# Fitting a nanobody to a hydrophobic patch ringed with charge

The target is a pyridoxamine 5'-phosphate oxidase N-terminal domain-containing protein from candidate-phyla bacteria. At the site in question, a helix lies beside a strand and a loop, exposing leucine, isoleucine and valine side chains among charged residues. A binder has to cover that greasy surface without leaving the nearby charges and backbone groups buried and unpaired.

Target sequence: MDQKVLEFLRKERVCSLTTLLKDGTPHSAAMHFSHLGSPLAFYFSADKAGSKCEDLLDGIPKKAAVVVGFSEEEWITLQMEGKIQVVSDPQAVAEIKKIHYVKNPSSKEFESDPGTIFLEFTPTWWRYTDFNINPPTIVSSKNG

Starting nanobody (VHH) sequence: EVQLVESGGGLVQAGGSLRLSCVASGIDIEYRLMAWYRQPPGNERDWVATIYDDLTDYADSVKGRFTVSRDNAKNTLYLQMNSLEPEDTATYYCWDFSDNIWGQGTLVTVSS

Modelled complex:
Amino acid sequence: MDQKVLEFLRKERVCSLTTLLKDGTPHSAAMHFSHLGSPLAFYFSADKAGSKCEDLLDGIPKKAAVVVGFSEEEWITLQMEGKIQVVSDPQAVAEIKKIHYVKNPSSKEFESDPGTIFLEFTPTWWRYTDFNINPPTIVSSKNG
Amino acid sequence: EVQLVESGGGLVQAGGSLRLSCVASGIDIEYRLMAWYRQPPGNERDWVATIYDDLTDYADSVKGRFTVSRDNAKNTLYLQMNSLEPEDTATYYCWDFSDNIWGQGTLVTVSS
């Protein structure tokens, strides 16, 4: 994993997550995220009753997209396509909480809510673009 | 293939110190979530410590006494255990979150 991409992800706390509703409609929401760098993976705390989770509760990975970085002040963006699913293993959830709540302390208020679940997004394609450099720096996954 | 090999266990008197090592192969641990667990005799595995990037976290029972760290150049995870108590007697395992791989374990025995 390219170090500048990981440094960008360490600084950013919010992304746009797009999932598909049961009827195929794209649904986008601003989400706090946490991540692991190897392999690259993203984690979200969500309410299982929320629209973004409508088609996820069967536990099957579904198509999703994530964008990090959409401020004109920073001129850096990471675009991602991949799969999203509910994290069901309690041991995995316990470890994800350690990372997620340190990065996003406000999310901890909902830890005890019975509707709180964790989602894992696994990119199958991504592209990082830094427009502050001329020509722009572009780093992508192998098939991008 | 991912492999994790623990070492550094042994017999130590209460109040003593040990440093455990976990050498990884098949993965680069630098950007992985890694953890130490322990299994006391006749009991379930208990979480001890987690490390990811600059983040470390510890079970309450070991806070202030144990320190998890890593050496990325040696691809090795460490657990420094100080002020050992008989309750710390267990087989210690390292664990890789992403591949869900456990090491074979190293036995620590703390005598009173």
């Amino acid at each position: 994993m390219d170090q500048k991409v990981l440094e960008f992800l360490r600084k950013e706390r919010v992304c746009s997550l797009t999932t598909l509703l049961k009827d195929g409609t794209p649904h986008s929401a601003a989400m706090h995220f946490s991540h692991l760098g190897s392999p690259l993976a993203f984690y979200f705390s969500a309410d299982k009753a929320g629209s973004k989770c409508e088609d996820l509760l069967d536990g099957i990975p579904k198509k999703a997209a994530v964008v990090v970085g959409f401020s004109e002040e920073e001129w850096i963006t990471l675009q991602m396509e991949g799969k999203i699913q509910v994290v069901s293993d309690p041991q995995a959830v316990a470890e994800i909480k350690k990372i997620h709540y340190v990065k996003n302390p406000s999310s901890k208020e909902f830890e005890s809510d019975p509707g709180t679940i964790f989602l894992e997004f696994t990119p199958t394609w991504w592209r990082y673009t830094d427009f502050n450099i001329n020509p722009p720096t572009i780093v992508s996954s192998k098939n991008g | 293939e991912v492999q994790l090999v623990e070492s550094g266990g042994g017999l130590v008197q209460a109040g003593g110190s040990l440093r455990l090592s976990c050498v990884a192969s098949g993965i680069d641990i630098e950007y992985r979530l890694m953890a130490w667990y322990r299994q006391p005799p006749g009991n379930e595995r208990d979480w001890v410590a987690t490390i990811y990037d600059d983040l470390t976290d510890y079970a309450d029972s070991v806070k202030g006494r144990f320190t998890v760290s890593r050496d990325n150049a040696k691809n090795t995870l460490y657990l420094q255990m100080n002020s050992l108590e008989p309750e710390d007697t267990a087989t210690y395992y390292c664990w890789d979150f992403s591949d869900n791989i456990w090491g074979q374990g190293t036995l620590v025995t703390v005598s009173s």

All structures and binding effects described here are computed, with none measured. A script picks the mutations, and each candidate is built on and compared with the best design so far. Residues are numbered sequentially along each chain, without an antibody numbering scheme, and mutations are always in the binder.

## Y31->F/L55->S

In CDR1, binder Y31 hydrogen-bonds to target Q3, rests on L6 and G37, and pairs its backbone with the target loop at G37 and S38. In CDR2, binder L55 covers target I99 and V102.

This candidate is predicted to bind far more weakly, with no reliable binding orientation. Losing either the tyrosine hydroxyl or the leucine's hydrophobic cover could be responsible.

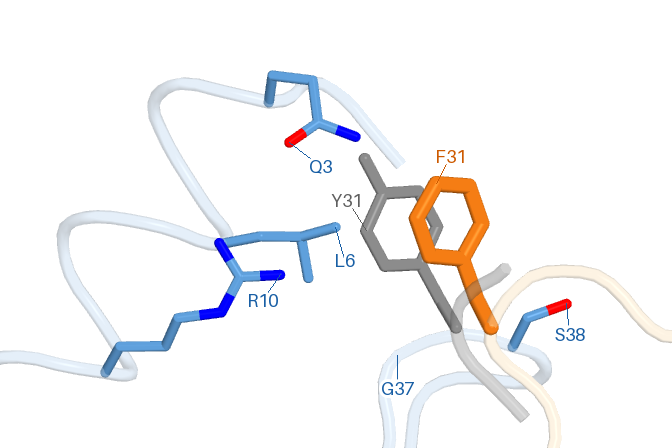
Y31->F beside target Q3, L6, R10, G37 and S38, with the old side chain in gray, the new one in orange and target residues in blue. Only one of the repeated predictions is pictured each time, with dashes for its possible hydrogen bonds; the text counts only contacts that most of the models share.

## L33->S/D53->W/S98->E

Binder L33 sits against target L36 and E95, binder D53 forms a salt bridge with target R10, and binder S98 touches target P39.

The modelled interface deteriorates sharply, and the nanobody cannot be placed with confidence. Giving up a hydrophobic contact and a charge pair together is a plausible cause.

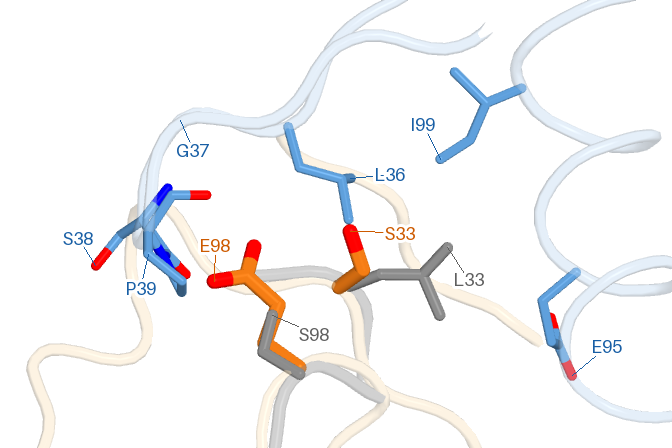
S98->E and L33->S, laid onto the earlier pose, near target L36, P39, E95 and I99.

## D99->A

Binder D99, in CDR3, has no lasting contact with the target.

With alanine there, the design is predicted to bind more tightly, and the mutation is kept. Alanine makes no lasting contact either, but binder framework residues Y37 and W102 now lean on target Q91, while binder D53 loses some packing against target R10. The effect is probably indirect.

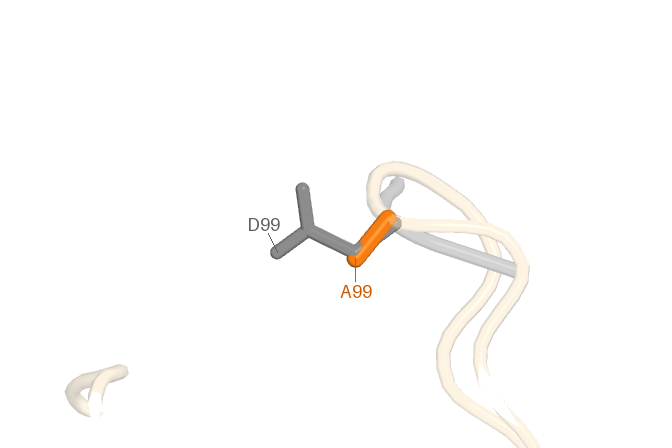
D99->A, with no target residue close enough to draw.

## Y52->H/D54->I/D57->L/F97->L

Binder Y52 hydrogen-bonds to the target backbone at H35 and G37 and touches target L36 and I99. Binder D54 has no steady partner, binder D57 lies against target K98, and binder F97 covers target L36, A92, E95 and I96.

The modelled interface improves, and all four mutations carry forward. H52 keeps the bond to target H35, I54 reaches target R10, L57 spans target K98 and V102, and L97 retains target L36 and A92. Binder N100 gains a hydrogen bond to target D89, although CDR1 loses its bonds to the target loop backbone. The two former aspartate positions may now better suit the hydrocarbon stems of arginine and lysine, but no single mutation can take the credit.

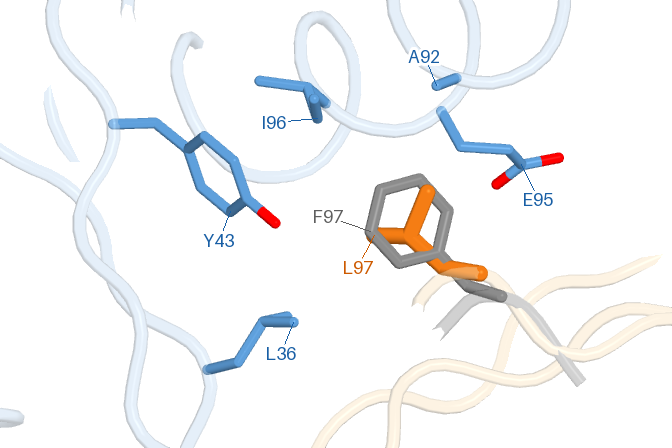
F97->L among target L36, Y43, A92, E95 and I96.

## Y31->W/T50->D/H52->Q

All three binder residues make hydrogen bonds: Y31 to target Q3, T50 to target E95, and H52 to the backbone of target H35.

Predicted binding is much weaker, and no dependable pose emerges. One suspect is D50, which would put a negative charge beside target E95.

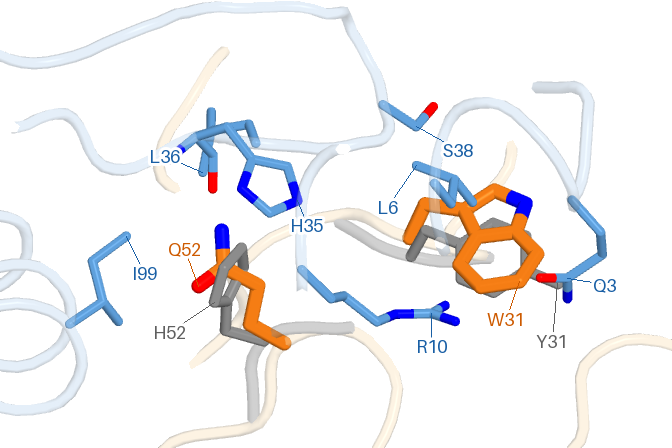
H52->Q and Y31->W, laid onto the earlier pose, near target Q3, L6, H35, L36 and I99.

## Y31->R/R32->Y

Binder Y31 contacts target Q3, L6 and G37, while its neighbor R32 touches target S38.

Here the modelled interface deteriorates badly, leaving the binder's placement uncertain. An arginine near target R10 might be repelled, though there are no trustworthy contacts to confirm this.

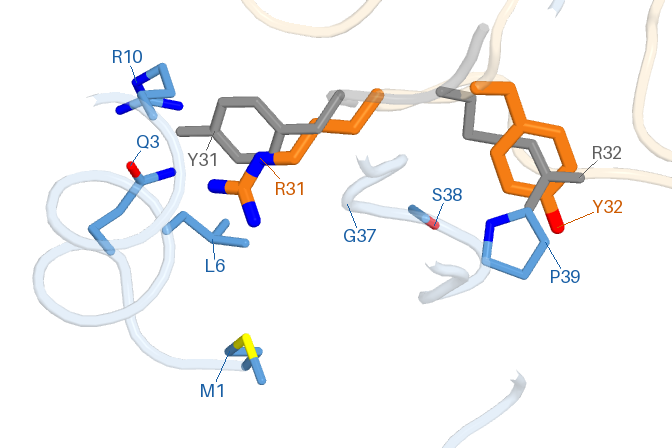
Y31->R and R32->Y with target Q3, L6, R10, G37 and S38.

## T56->I

Binder T56 lies in CDR2 without a steady target contact.

Predicted binding is essentially unchanged, and the mutation is not kept. Isoleucine also finds no partner, which probably explains the indifference.

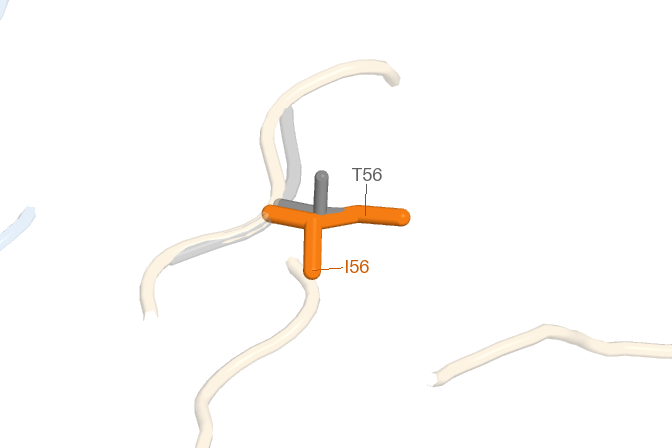
T56->I, with no target residue within drawing range.

## Y31->E/R32->N/A35->P/T50->L

Binder Y31 and R32 meet target Q3, L6, G37 and S38. Binder A35 grazes target E95, to which binder T50 is hydrogen-bonded.

The candidate is predicted to bind far more weakly. E31 and N32 bond to the target loop backbone, P35 presses on target E95, and L50 touches target K98. However, these positions no longer hydrogen-bond to target Q3 or E95. Crowding that glutamate while removing one of its polar partners may outweigh the gains.

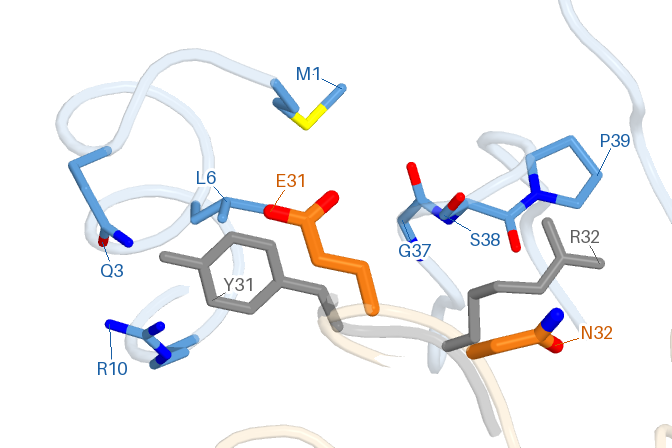
Y31->E and R32->N near target Q3, L6, R10, G37 and S38.

## D28->T/N100->K

Binder D28 only brushes target S38, and binder N100 hydrogen-bonds to target D89.

Together the mutations improve the modelled interface, and both are kept. T28 stays peripheral, while K100 lies against target D89. Binder W95 gains target A92, and binder L97 gains target Y43 and I96. Lysine beside aspartate suggests a favorable charge match, although no salt bridge is seen.

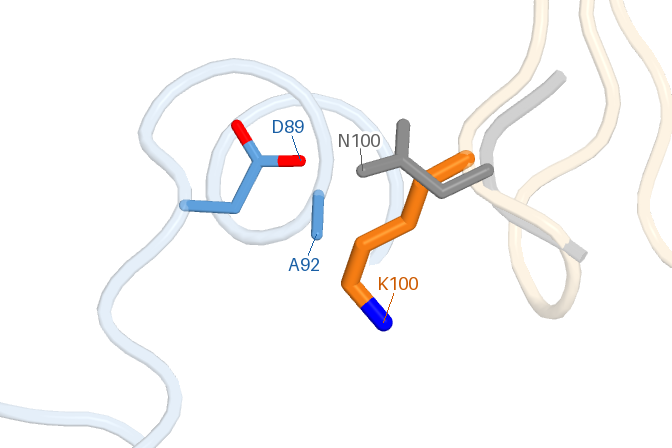
N100->K beside target D89 and A92.

## Y31->V/S98->W

Binder Y31 bonds to target Q3 and rests on target L6 and G37. Binder S98 touches target P39.

Predicted binding stays about level, so the best design so far stands. V31 keeps the packing without the hydrogen bond, and W98 spreads over target L36, P39, A41 and E120. A loss and a gain may cancel, or both changes may matter little.

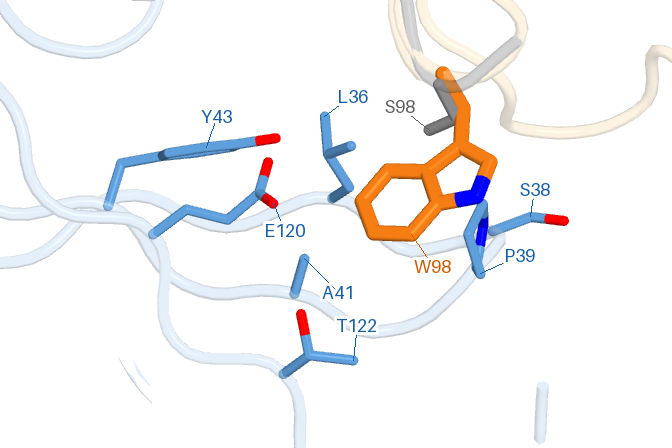
S98->W with target L36, P39, A41 and E120.

## L33->R

Binder L33 nestles among target L36, E95 and I99.

This single mutation is predicted to weaken binding greatly, and no convincing complex forms. Although target E95 offers an opposite charge, the space is probably too tight and hydrophobic for arginine.

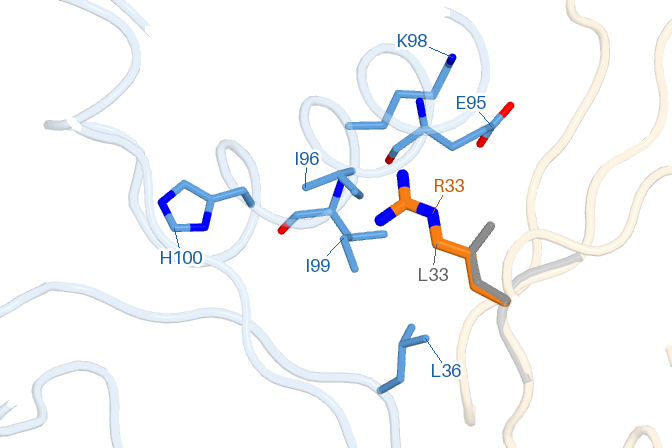
L33->R, laid onto the earlier pose, among target L36, E95, I96 and I99.

## L33->I/L55->F/L97->V

Three binder leucines change: L33 touches target L36, E95 and I99; L55 touches target V102; and L97 touches target L36, Y43, A92 and I96.

The result is predicted to bind more weakly. F55 extends across target I99, V102 and K103, but I33 loses target E95, and V97 reaches only target E95 and I96. The beta-branched replacements may fill the center less well than leucine.

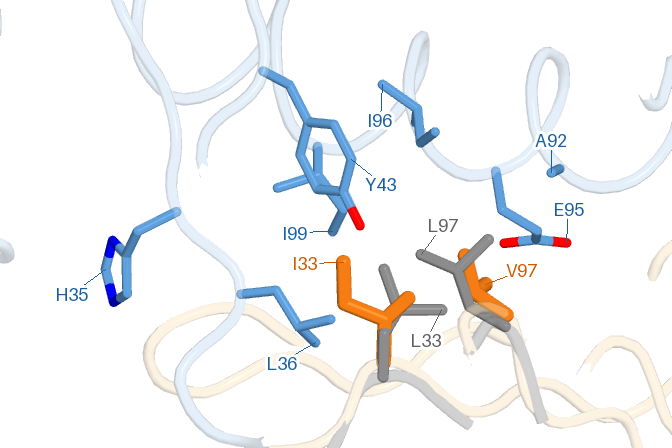
L97->V and L33->I with target L36, Y43, A92, E95, I96 and I99.

## L55->F/T56->I/S98->G

Binder L55 rests on target V102, binder T56 has no steady partner, and binder S98 meets target P39.

The modelled interface improves, making this the best design so far. F55 covers target K98, I99 and V102, I56 stays out of contact, and G98 hardly reaches target P39. Binder Y31 regains its backbone bonds to the target loop, while binder L33 and H52 lose target L36. Broader aromatic cover of the helix may help, as may glycine's flexibility, but their effects are not separated.

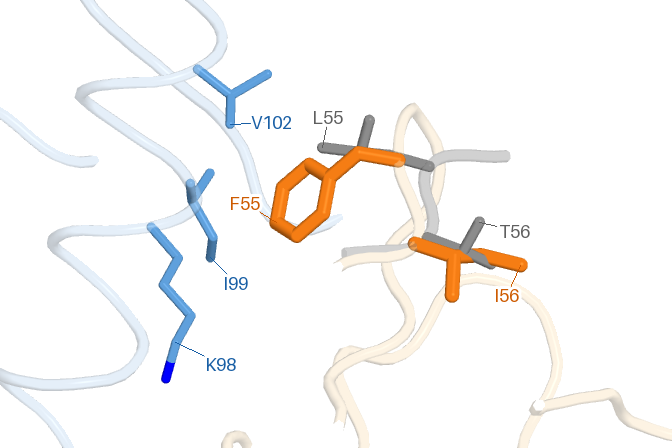
L55->F and T56->I near target K98, I99 and V102.

## I54->E/F55->L/L57->D/L97->F

Binder I54 lies on target R10, while binder F55 and L57 share target K98, with F55 also covering I99 and V102 on that helix. Binder L97 contacts target L36, A92 and I96.

Much weaker binding is predicted. E54 finds no steady partner despite the nearby arginine, L55 holds only target V102, and D57 scarcely meets target K98. F97 keeps the leucine's contacts and adds target E95, so lost hydrophobic packing in CDR2 seems the likelier cause.

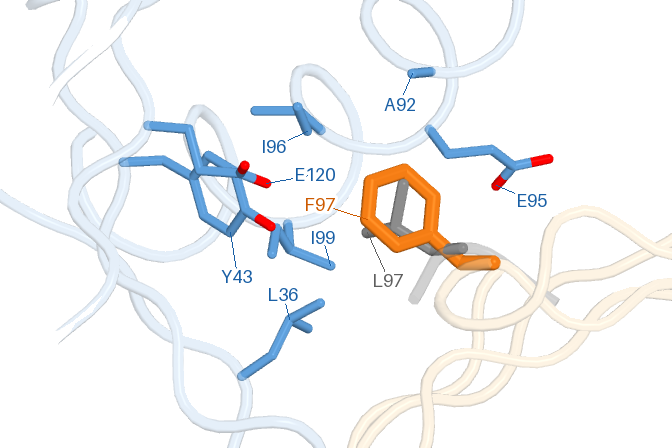
L97->F among target L36, Y43, A92, E95 and I96.

## G98->Y

Binder G98 makes only glancing contact with target P39.

With tyrosine, the modelled interface deteriorates. The ring reaches target L36 and P39, but binder T50 and F55 lose target K98 as other CDR2 contacts shift. Since tryptophan was tolerated in an earlier combination, the cost may come from repositioning this particular design more than from bulk itself.

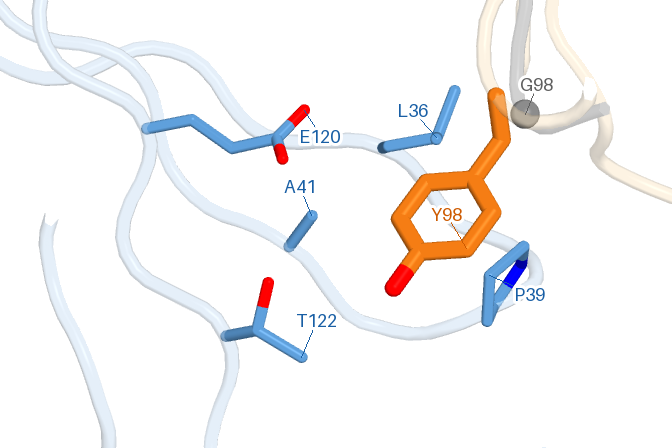
G98->Y beside target L36, P39, A41 and E120.

## D53->M

Binder D53 forms a salt bridge with target R10 and a hydrogen bond with target H35.

The methionine variant is predicted to bind more weakly. M53 touches target L6 but makes neither polar interaction, suggesting that a greasy contact is a poor exchange for them.

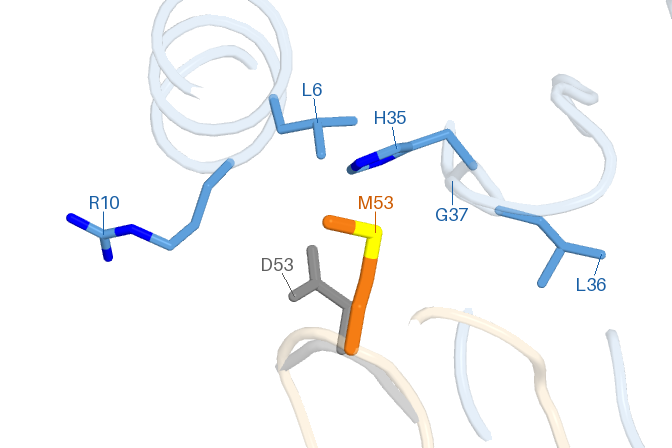
D53->M with target L6, R10 and H35.

## A35->Y/D53->T/F55->S

Binder A35 sits at the edge of target E95, binder D53 pairs with target R10 and H35, and binder F55 covers target K98, I99 and V102.

The modelled interface deteriorates severely, with no credible docking arrangement. Lost charge pairing, lost helix cover and crowding by the tyrosine could all contribute.

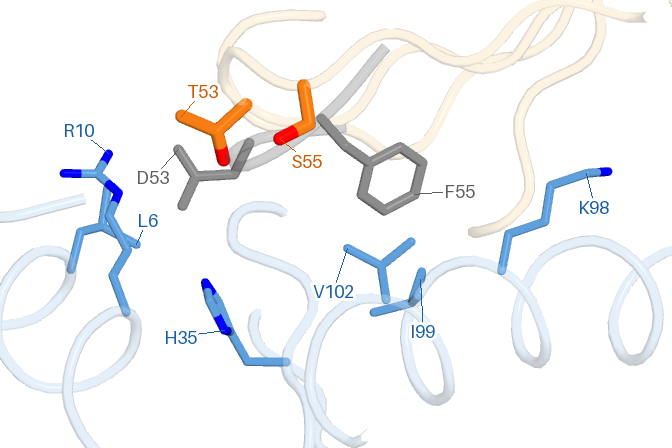
D53->T and F55->S, laid onto the earlier pose, near target R10, H35, K98, I99 and V102.

## Y31->W/L97->P/G98->Y

Binder Y31 engages target Q3, L6, G37 and S38. Binder L97 rests on target L36, A92 and I96, and binder G98 skims target P39.

This combination is predicted to bind far more weakly. W31 touches target M1, Q3, L6 and G37 without hydrogen bonds, P97 contacts only target E95, and Y98 meets target L36 and P39. G98->Y is already unfavorable alone, and proline probably adds to the damage by abandoning the hydrophobic patch.

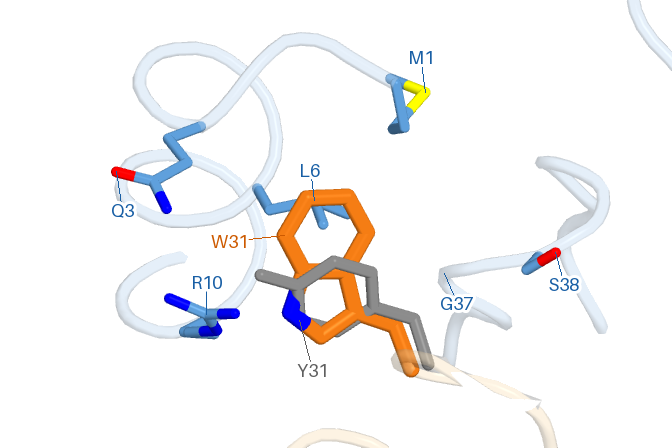
Y31->W with target M1, Q3, L6, G37 and S38.

## The final design

The best design overall is the one produced by L55->F/T56->I/S98->G. It carries D28->T/Y52->H/D54->I/L55->F/T56->I/D57->L/F97->L/S98->G/D99->A/N100->K. Its interface is modelled with confidence, and it is predicted to bind far more tightly than the starting nanobody.

Final sequence: EVQLVESGGGLVQAGGSLRLSCVASGITIEYRLMAWYRQPPGNERDWVATIHDIFILYADSVKGRFTVSRDNAKNTLYLQMNSLEPEDTATYYCWDLGAKIWGQGTLVTVSS

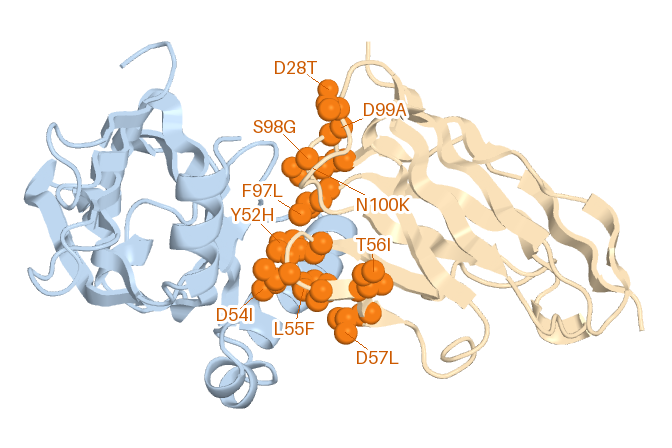
The final complex, with the target in pale blue, the binder in pale orange and side chains that differ from the start as orange spheres.

## What this target wants from a binder

The predictions favor a hydrophobic center, with leucines at binder positions 33 and 97 against target L36, A92, I96 and I99. They also favor nonpolar side chains at binder positions 54, 55 and 57, covering target I99 and V102 and the stems of target R10 and K98, though that evidence comes from combined mutations.

Polar groups are favored where they have specific partners. Binder D53 pairs with target R10 and H35, binder H52 bonds to the target strand's backbone, and binder Y37 and T50 satisfy target E95. Tyrosine at binder position 31 supplies both packing and a bond to target Q3, and valine is the only replacement to appear in a candidate without a predicted loss. In CDR3, the models prefer alanine to aspartate at 99 and glycine to tyrosine at 98.

The clearest things to avoid are arginine at binder position 33 and trading away the aspartate at 53. Combined mutations also argue against serine at 55, acidic residues at 50, 54 and 57, and valine or proline at 97. In these predictions, an opposite charge nearby is not enough reason to put a charged side chain where a hydrophobic one already fits.